Side-chain changes at the interface between a nanobody and a YlbF family regulator

The target is a YlbF family regulator from Bacillota, or possibly one domain of it: MKQSAHNLNQKIKDLEEVKQYLFYKKVIEEDAEIQKLLAKIKQTQDQMQEALKQKQMSNYQNLKKELAQYRFIFEKHPLLQNYLQYKKDVEQILQEVISVLTWE

The starting binder is a nanobody (VHH): QVQLVESGGGLVQAGGSLRLSCAASGSISSNNIMGWYRQAPGKQRELVATITSSDLAYYADSVKGRFTISRDNAKNTVYLQMNSLKPEDTAVYYCRHIQGNYYDYYDYWGQGTQVTVSS

Predicted starting complex, target first:
Amino acid sequence: MKQSAHNLNQKIKDLEEVKQYLFYKKVIEEDAEIQKLLAKIKQTQDQMQEALKQKQMSNYQNLKKELAQYRFIFEKHPLLQNYLQYKKDVEQILQEVISVLTWE
Amino acid sequence: QVQLVESGGGLVQAGGSLRLSCAASGSISSNNIMGWYRQAPGKQRELVATITSSDLAYYADSVKGRFTISRDNAKNTVYLQMNSLKPEDTAVYYCRHIQGNYYDYYDYWGQGTQVTVSS
């Protein structure tokens, strides 16, 4: 059981599609612009929680508007689109592998 | 080691076109991402477009439909065709080249080329 699961995991990691996905995942992790934007999103969310806790409703609404702008920029980022395409490819392969295994 | 040389910038009237080129030289891997960034005065650098070594391209919304990124893998050169230029496209445009794998990641930048769009 342990040896068979290890062998399958090694075959999956060797797939060119998985190598491409891992490379683009690394690209996202190392991109200063994307990481800075993620940090701004988290900071804004924390500030919104504090504004709500202190009943600062005008400040809360302003922060909510800023958060929407940051999220829009993040979701449309071209490097994220590259990553998501390769992630989709890997997910499709894994679904095919699961289908074959459950058939047997 | 990879060196990047941008060219094709200049002054153009609004509505005009320019074609930027970025030639990569040195130890270039077949699996890479090339892209264009721009930085206007007083603004943060922003991504404009990327293209993979298999010609999969993506664009920022602000340039979609107006700009086209392409590459010539034999020359290790990426191009940015910029059409319907607007004054807000005025910026220094930088070429970026990313290569390697998960464990050996390399990230290179060009020196930039100025694009100025007059009204």
């Amino acid at each position: 059981m342990k040896q068979s699961a290890h062998n399958l995991n090694q075959k999956i990691k060797d797939l060119e599609e998985v190598k491409q996905y891992l490379f683009y995942k690394k690209v996202i992790e190392e991109d200063a612009e994307i990481q800075k934007l993620l940090a701004k999103i988290k900071q804004t969310q924390d500030q919104m929680q504090e504004a709500l806790k202190q009943k600062q409703m005008s400040n809360y609404q302003n922060l909510k508007k800023e958060l929407a702008q940051y999220r829009f920029i993040f979701e449309k980022h071209p490097l994220l689109q590259n990553y998501l395409q390769y992630k989709k490819d890997v997910e499709q392969i894994l679904q095919e592998v699961i289908s074959v295994l459950t058939w047997e | 080691q990879v060196q990047l040389v941008e060219s094709g910038g200049g002054l153009v009237q609004a509505g005009g076109s320019l074609r930027l080129s970025c030639a990569a030289s040195g130890s270039i891997s077949s699996n890479n991402i090339m892209g264009w960034y721009r930085q206007a005065p007083g603004k943060q650098r922003e991504l404009v477009a990327t293209i993979t070594s298999s010609d999969l391209a993506y664009y920022a919304d602000s340039v979609k439909g107006r700009f086209t990124i392409s590459r010539d893998n034999a020359k290790n050169t990426v191009y940015l065709q910029m059409n319907s230029l607007k004054p807000e496209d005025t910026a220094v445009y930088y070429c970026r080249h990313i290569q390697g794998n998960y464990y050996d990641y390399y990230d290179y930048w060009g020196q930039g080329t100025q694009v100025t769009v007059s009204s």

The site is mostly helical. One stretch of the target, from Q20 to D31, presents F23, Y24 and V27 to the binder's CDR1 and CDR3, and the binder's R96 forms a salt bridge with target D31. Another, from H77 to Q85, meets CDR2 and framework residue L47. Residues are numbered sequentially along each chain, not by an antibody scheme. Nothing here has been measured: all structures and effects on binding are computed. Each mutant is made from the current lead, initially the starting binder, and compared with it.

The first mutant is G100S, in CDR3, where the glycine only grazes target F23. It is predicted to bind far worse. The mutant cannot be placed reliably on the target, which suggests that this position has little room or needs a backbone shape peculiar to glycine.

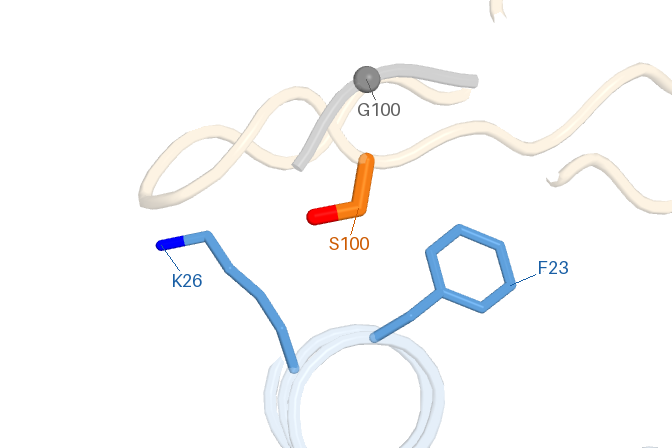
G100S beside target F23 and K26, with the old side chain gray, the new one orange and target residues blue. In every panel, a dashed line is a polar contact in that particular model; the text goes by what most predictions agree on, which may be fewer bonds.

G100L puts a larger, nonpolar side chain at the same point near target F23. Computed binding falls sharply, and the placement is again uncertain. Serine's polarity is therefore unlikely to be the whole explanation.

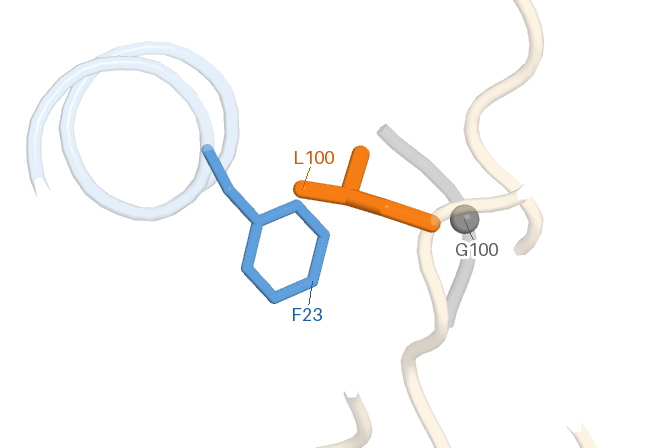
G100L laid onto the lead's pose, with target F23.

T50Y replaces a CDR2 threonine that rests against target L79 and hydrogen-bonds to N82. This mutant is predicted to bind worse. It has no dependable pose, but a tyrosine ring may be too large for the space the threonine fills.

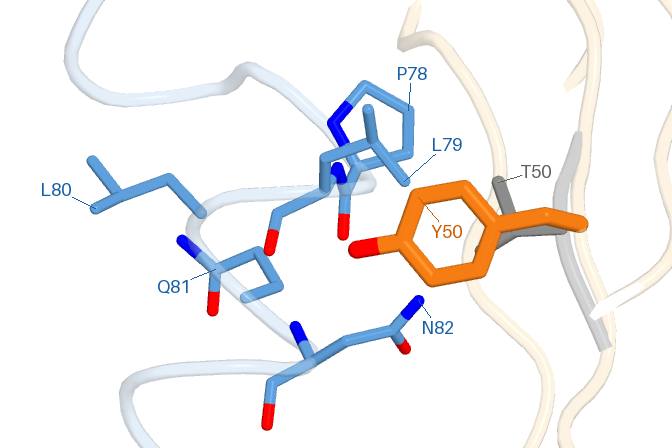
T50Y laid onto the lead's pose, with target P78 through N82.

N32L+Y102F alters a CDR1 asparagine that brushes target Y24 and a CDR3 tyrosine lying against L22 and K26. Computed binding drops steeply, leaving no trustworthy arrangement. Both changes remove polar groups, and their effects cannot be separated.

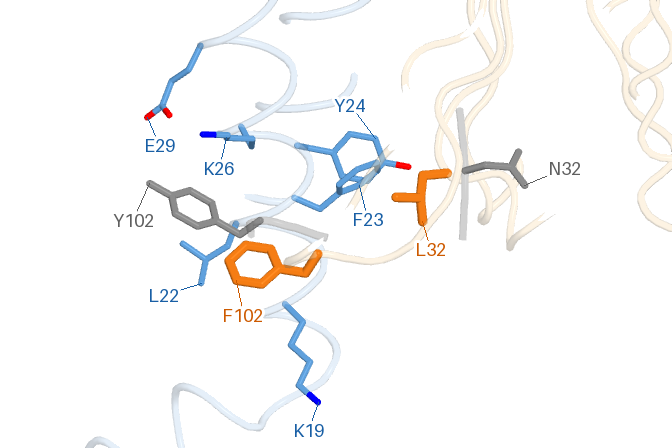
N32L+Y102F laid onto the lead's pose, near target L22, F23, Y24 and K26.

In Y105Q, the residue replaced is a CDR3 tyrosine spread across target K26, V27 and E30. The mutant is predicted to bind much worse, and its position is unresolved. A flexible amide probably cannot replace a broad ring that covers valine and the carbon stems of charged side chains.

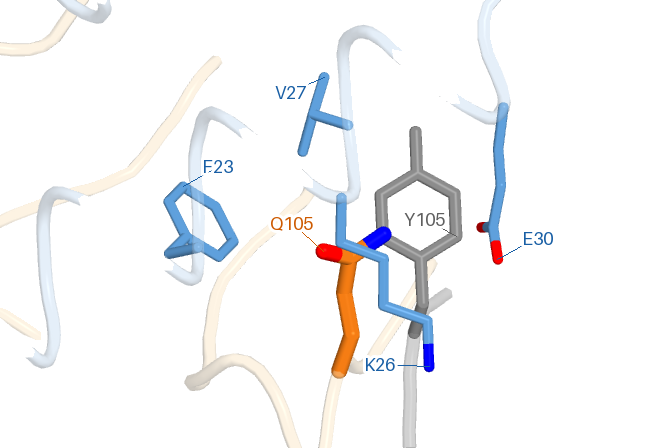
Y105Q with target F23, K26, V27 and E30.

Y59F removes the hydroxyl from a CDR2 tyrosine in marginal contact with target P78. Computed binding is essentially unchanged, and the lead stays. Phenylalanine makes the same faint contact, so the hydroxyl appears dispensable.

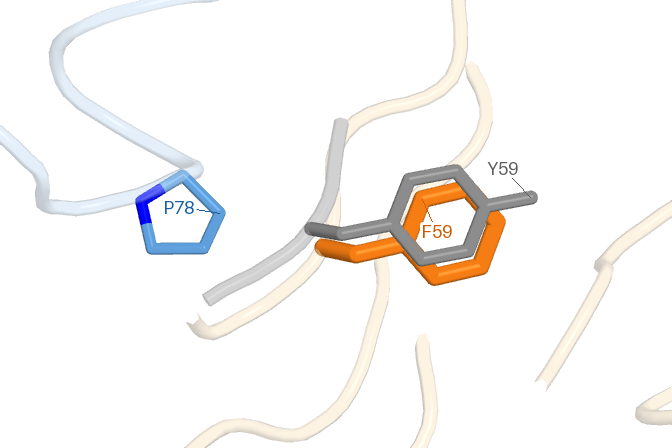
Y59F with target P78.

T52D+Y58M changes two CDR2 residues. The threonine leans on target Y24, while the tyrosine covers P78, Q81 and N82 and hydrogen-bonds to the Q81 backbone. The pair is predicted to bind better and becomes the current lead. D52 hydrogen-bonds to target Y24 and Y86, and M58 keeps the packing on P78 and Q81. A carboxylate is a good partner for tyrosine hydroxyls, although neither change can be credited alone.

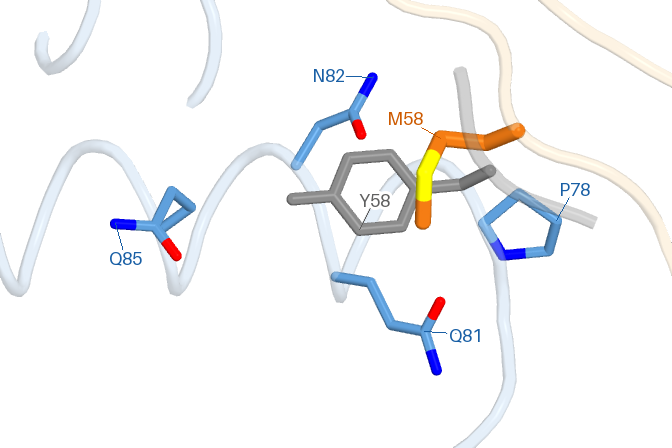
The Y58M change with target P78, Q81, N82 and Q85.

I33V shortens a CDR1 side chain that sits against target F23 and Y24. Computed binding goes down. Valine still reaches both rings, but binder D61 loses a salt bridge to target K76, and binder Y105 loses contact with F23. Isoleucine's extra carbon may help set how the whole nanobody sits.

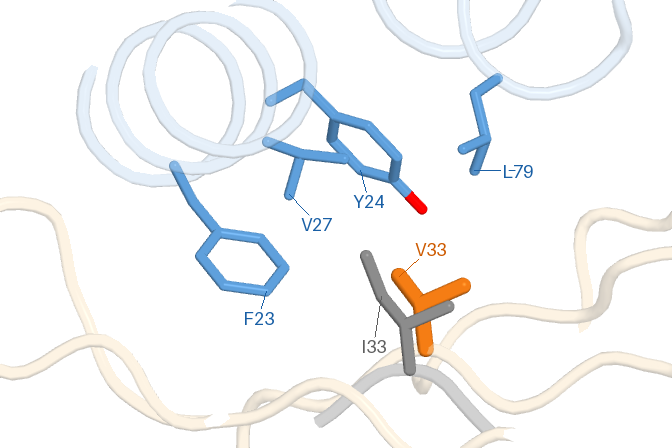
I33V with target F23, Y24, V27 and L79.

N101V replaces a CDR3 asparagine that has only a glancing contact with target F23. The mutant is predicted to bind far worse and has no credible pose. So slight a contact does not explain the loss; the branched valine may disturb the loop.

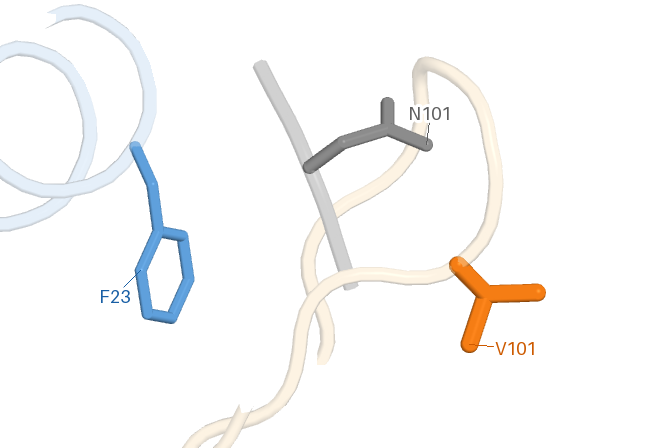
N101V laid onto the lead's pose, with target F23.

D52I+Q99D changes the aspartate bonded to target Y24 and Y86, along with a CDR3 glutamine that skims F23. Computed binding goes down a long way, and the complex is poorly defined. Isoleucine cannot make the aspartate's hydrogen bonds, but the new charge at position 99 could also be responsible.

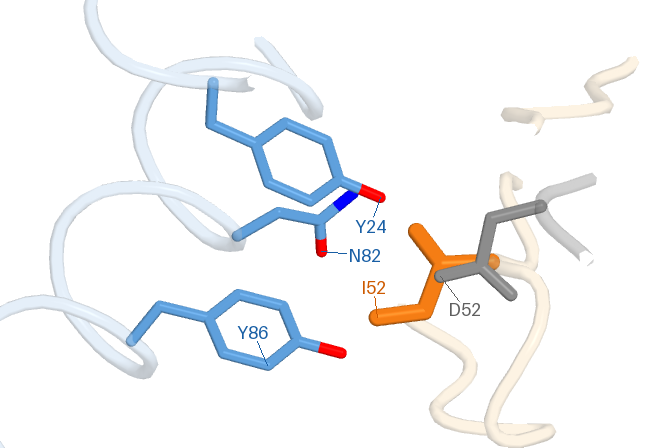
The D52I change with target Y24, N82 and Y86.

A57H enlarges a CDR2 residue that has no lasting contact with the target. Computed binding goes up, and the change is carried forward. The histidine itself only brushes target N82. Elsewhere, binder N31, L47 and T50 gain packing on target F23, L79 and P78, respectively, so the benefit may come indirectly from a closer fit.

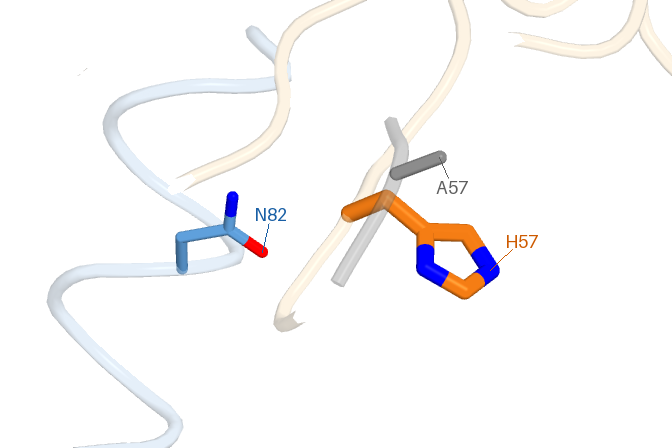
A57H with target N82.

M58Y+Q99G restores tyrosine in place of the methionine on target P78 and Q81, and removes the glutamine side chain near F23. This combination is predicted to bind worse. Y58 packs only on P78, and G99 stays marginal. Binder N31 loses target F23, and binder L47 loses H77 and L79. Either change could have loosened the fit.

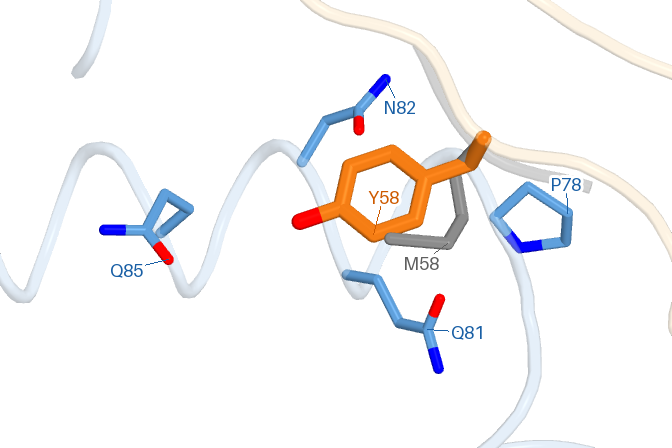
The M58Y change with target P78, Q81, N82 and Q85.

G100A adds just a methyl group to the glycine at the edge of target F23. Computed binding falls heavily, with no reliable placement. Since alanine fares like serine and leucine, the loop probably needs glycine's backbone freedom or its lack of bulk.

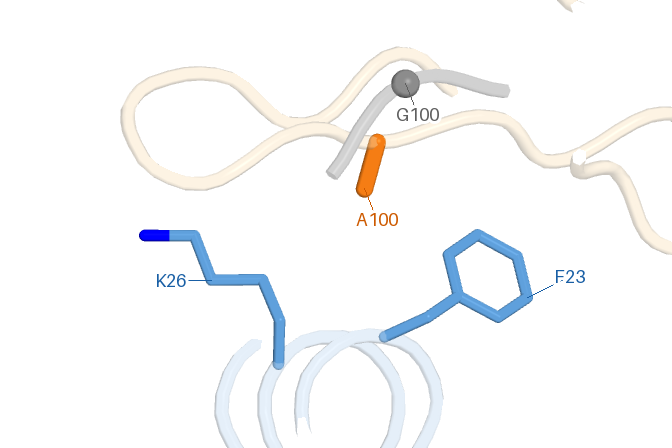
G100A with target F23 and K26.

T50L+G100V replaces that glycine together with the threonine now resting on target P78 and L79. The mutant is predicted to bind far worse, and its pose is uncertain. Losing glycine could account for this by itself, so little is learned about leucine at position 50.

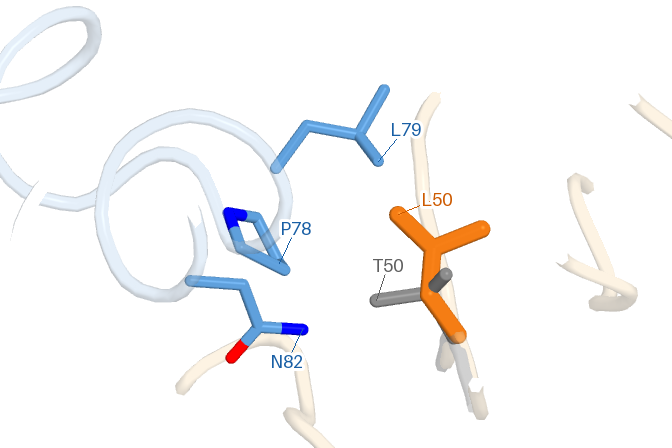
The T50L change laid onto the lead's pose, with target P78, L79 and N82.

R96V removes the CDR3 arginine paired with target D31. Computed binding goes down. The nanobody adopts a different pose, in which V96 lies against target F72. The salt bridge thus seems to help fix the binder's orientation, and the new nonpolar contact does not compensate.

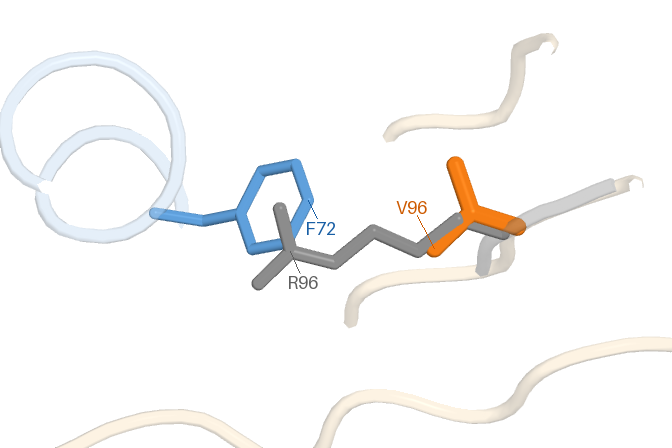
R96V with target F72, the lead laid onto the new pose.

L56K+M58Y changes a CDR2 leucine lying on target N82 and Y86 and the methionine on P78 and Q81. It is predicted to bind much worse. Y58 adds contact with N82, but K56 retains only Y86, while binder T50 and D52 lose their packing on target P78 and Y24. Lysine may be costly to bury here, though its effect is not isolated.

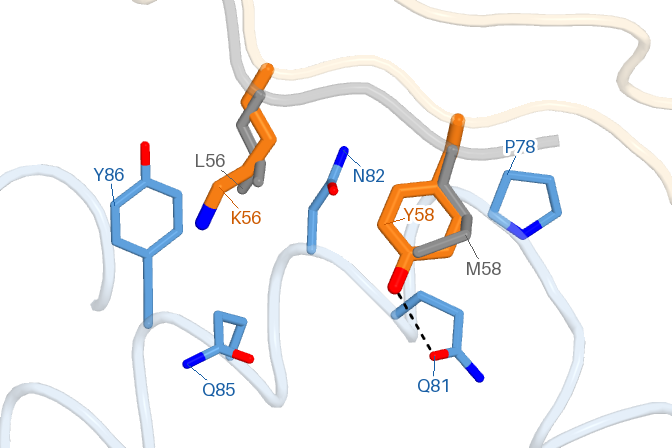
L56K+M58Y with target P78, Q81, N82, Q85 and Y86.

D52T+M58Y returns the aspartate bonded to target Y24 and Y86, and the methionine on P78 and Q81, to their starting identities. Computed binding goes down. T52 packs on both target tyrosines but hydrogen-bonds only to Y86. Y58 reaches target N82, and binder T50 regains its bond to that residue; however, binder L56 loses N82, and binder N31 loses its bond to target Q20. The result supports D52 and M58 as a pair, without separating them.

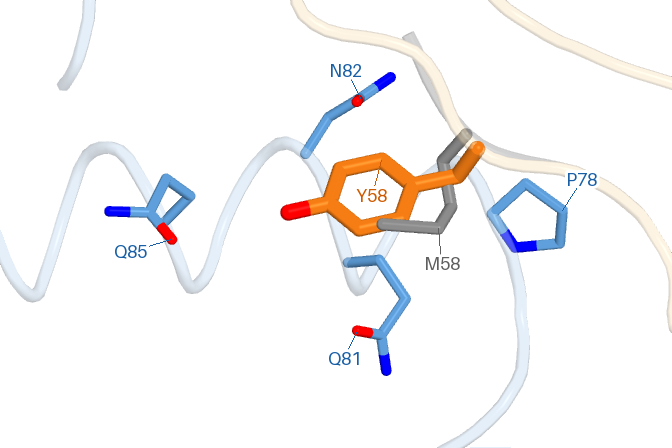
The M58Y change with target P78, Q81, N82 and Q85.

S54H replaces a CDR2 serine that is only just within reach of target Y86. The mutant is predicted to bind better and takes over as the lead. H54 hydrogen-bonds to target E16 and packs against E16 and Q20. The longer side chain probably helps by extending the interface along the helix and offering the glutamate a donor.

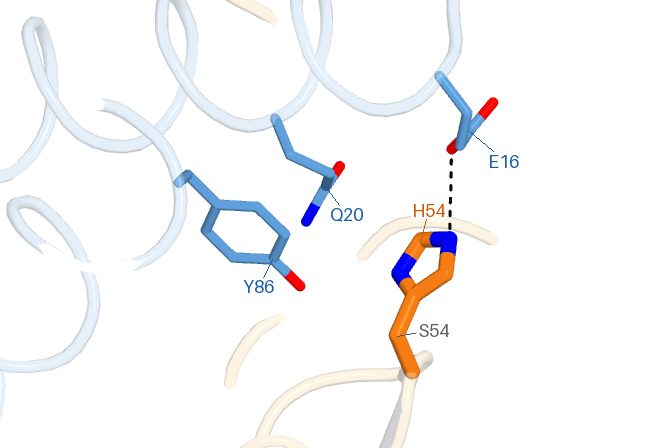
S54H with target E16, Q20 and Y86.

The best design overall carries T52D+S54H+A57H+Y58M, all in CDR2. It is predicted to bind far better than the starting nanobody, although confidence in its modelled interface is only moderate.

Its sequence is: QVQLVESGGGLVQAGGSLRLSCAASGSISSNNIMGWYRQAPGKQRELVATIDSHDLHMYADSVKGRFTISRDNAKNTVYLQMNSLKPEDTAVYYCRHIQGNYYDYYDYWGQGTQVTVSS

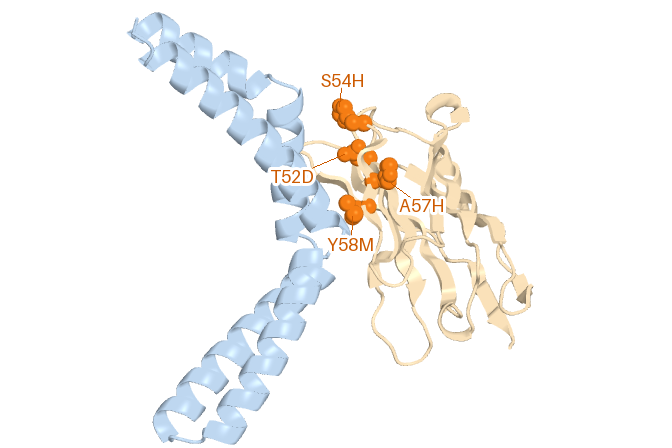
The final complex, with the target pale blue, the binder pale orange and the changed side chains as orange spheres.

For this target, the predictions favor nonpolar cover over F23, Y24 and V27, supplied by binder I33 and I98, with the ring of binder Y105 across target K26, V27 and E30. Binder Y102 lies alongside on L22 and K26. An arginine at binder position 96 answers target D31. On the other stretch, binder L47, a compact T50, L56 and a flexible M58 cover the surface from target H77 to Y86.

The favored polar partners are an aspartate at binder position 52 for target Y24 and Y86, supported only in combination with M58, and a histidine at 54 for target E16. Histidine also suits binder position 57, apparently indirectly. The predictions argue against shortening I33, putting tyrosine at 50, or giving up R96 or the ring at 105. They weigh strongly against a side chain at G100 and valine at N101, showing that binder residues with almost no target contact can still matter greatly.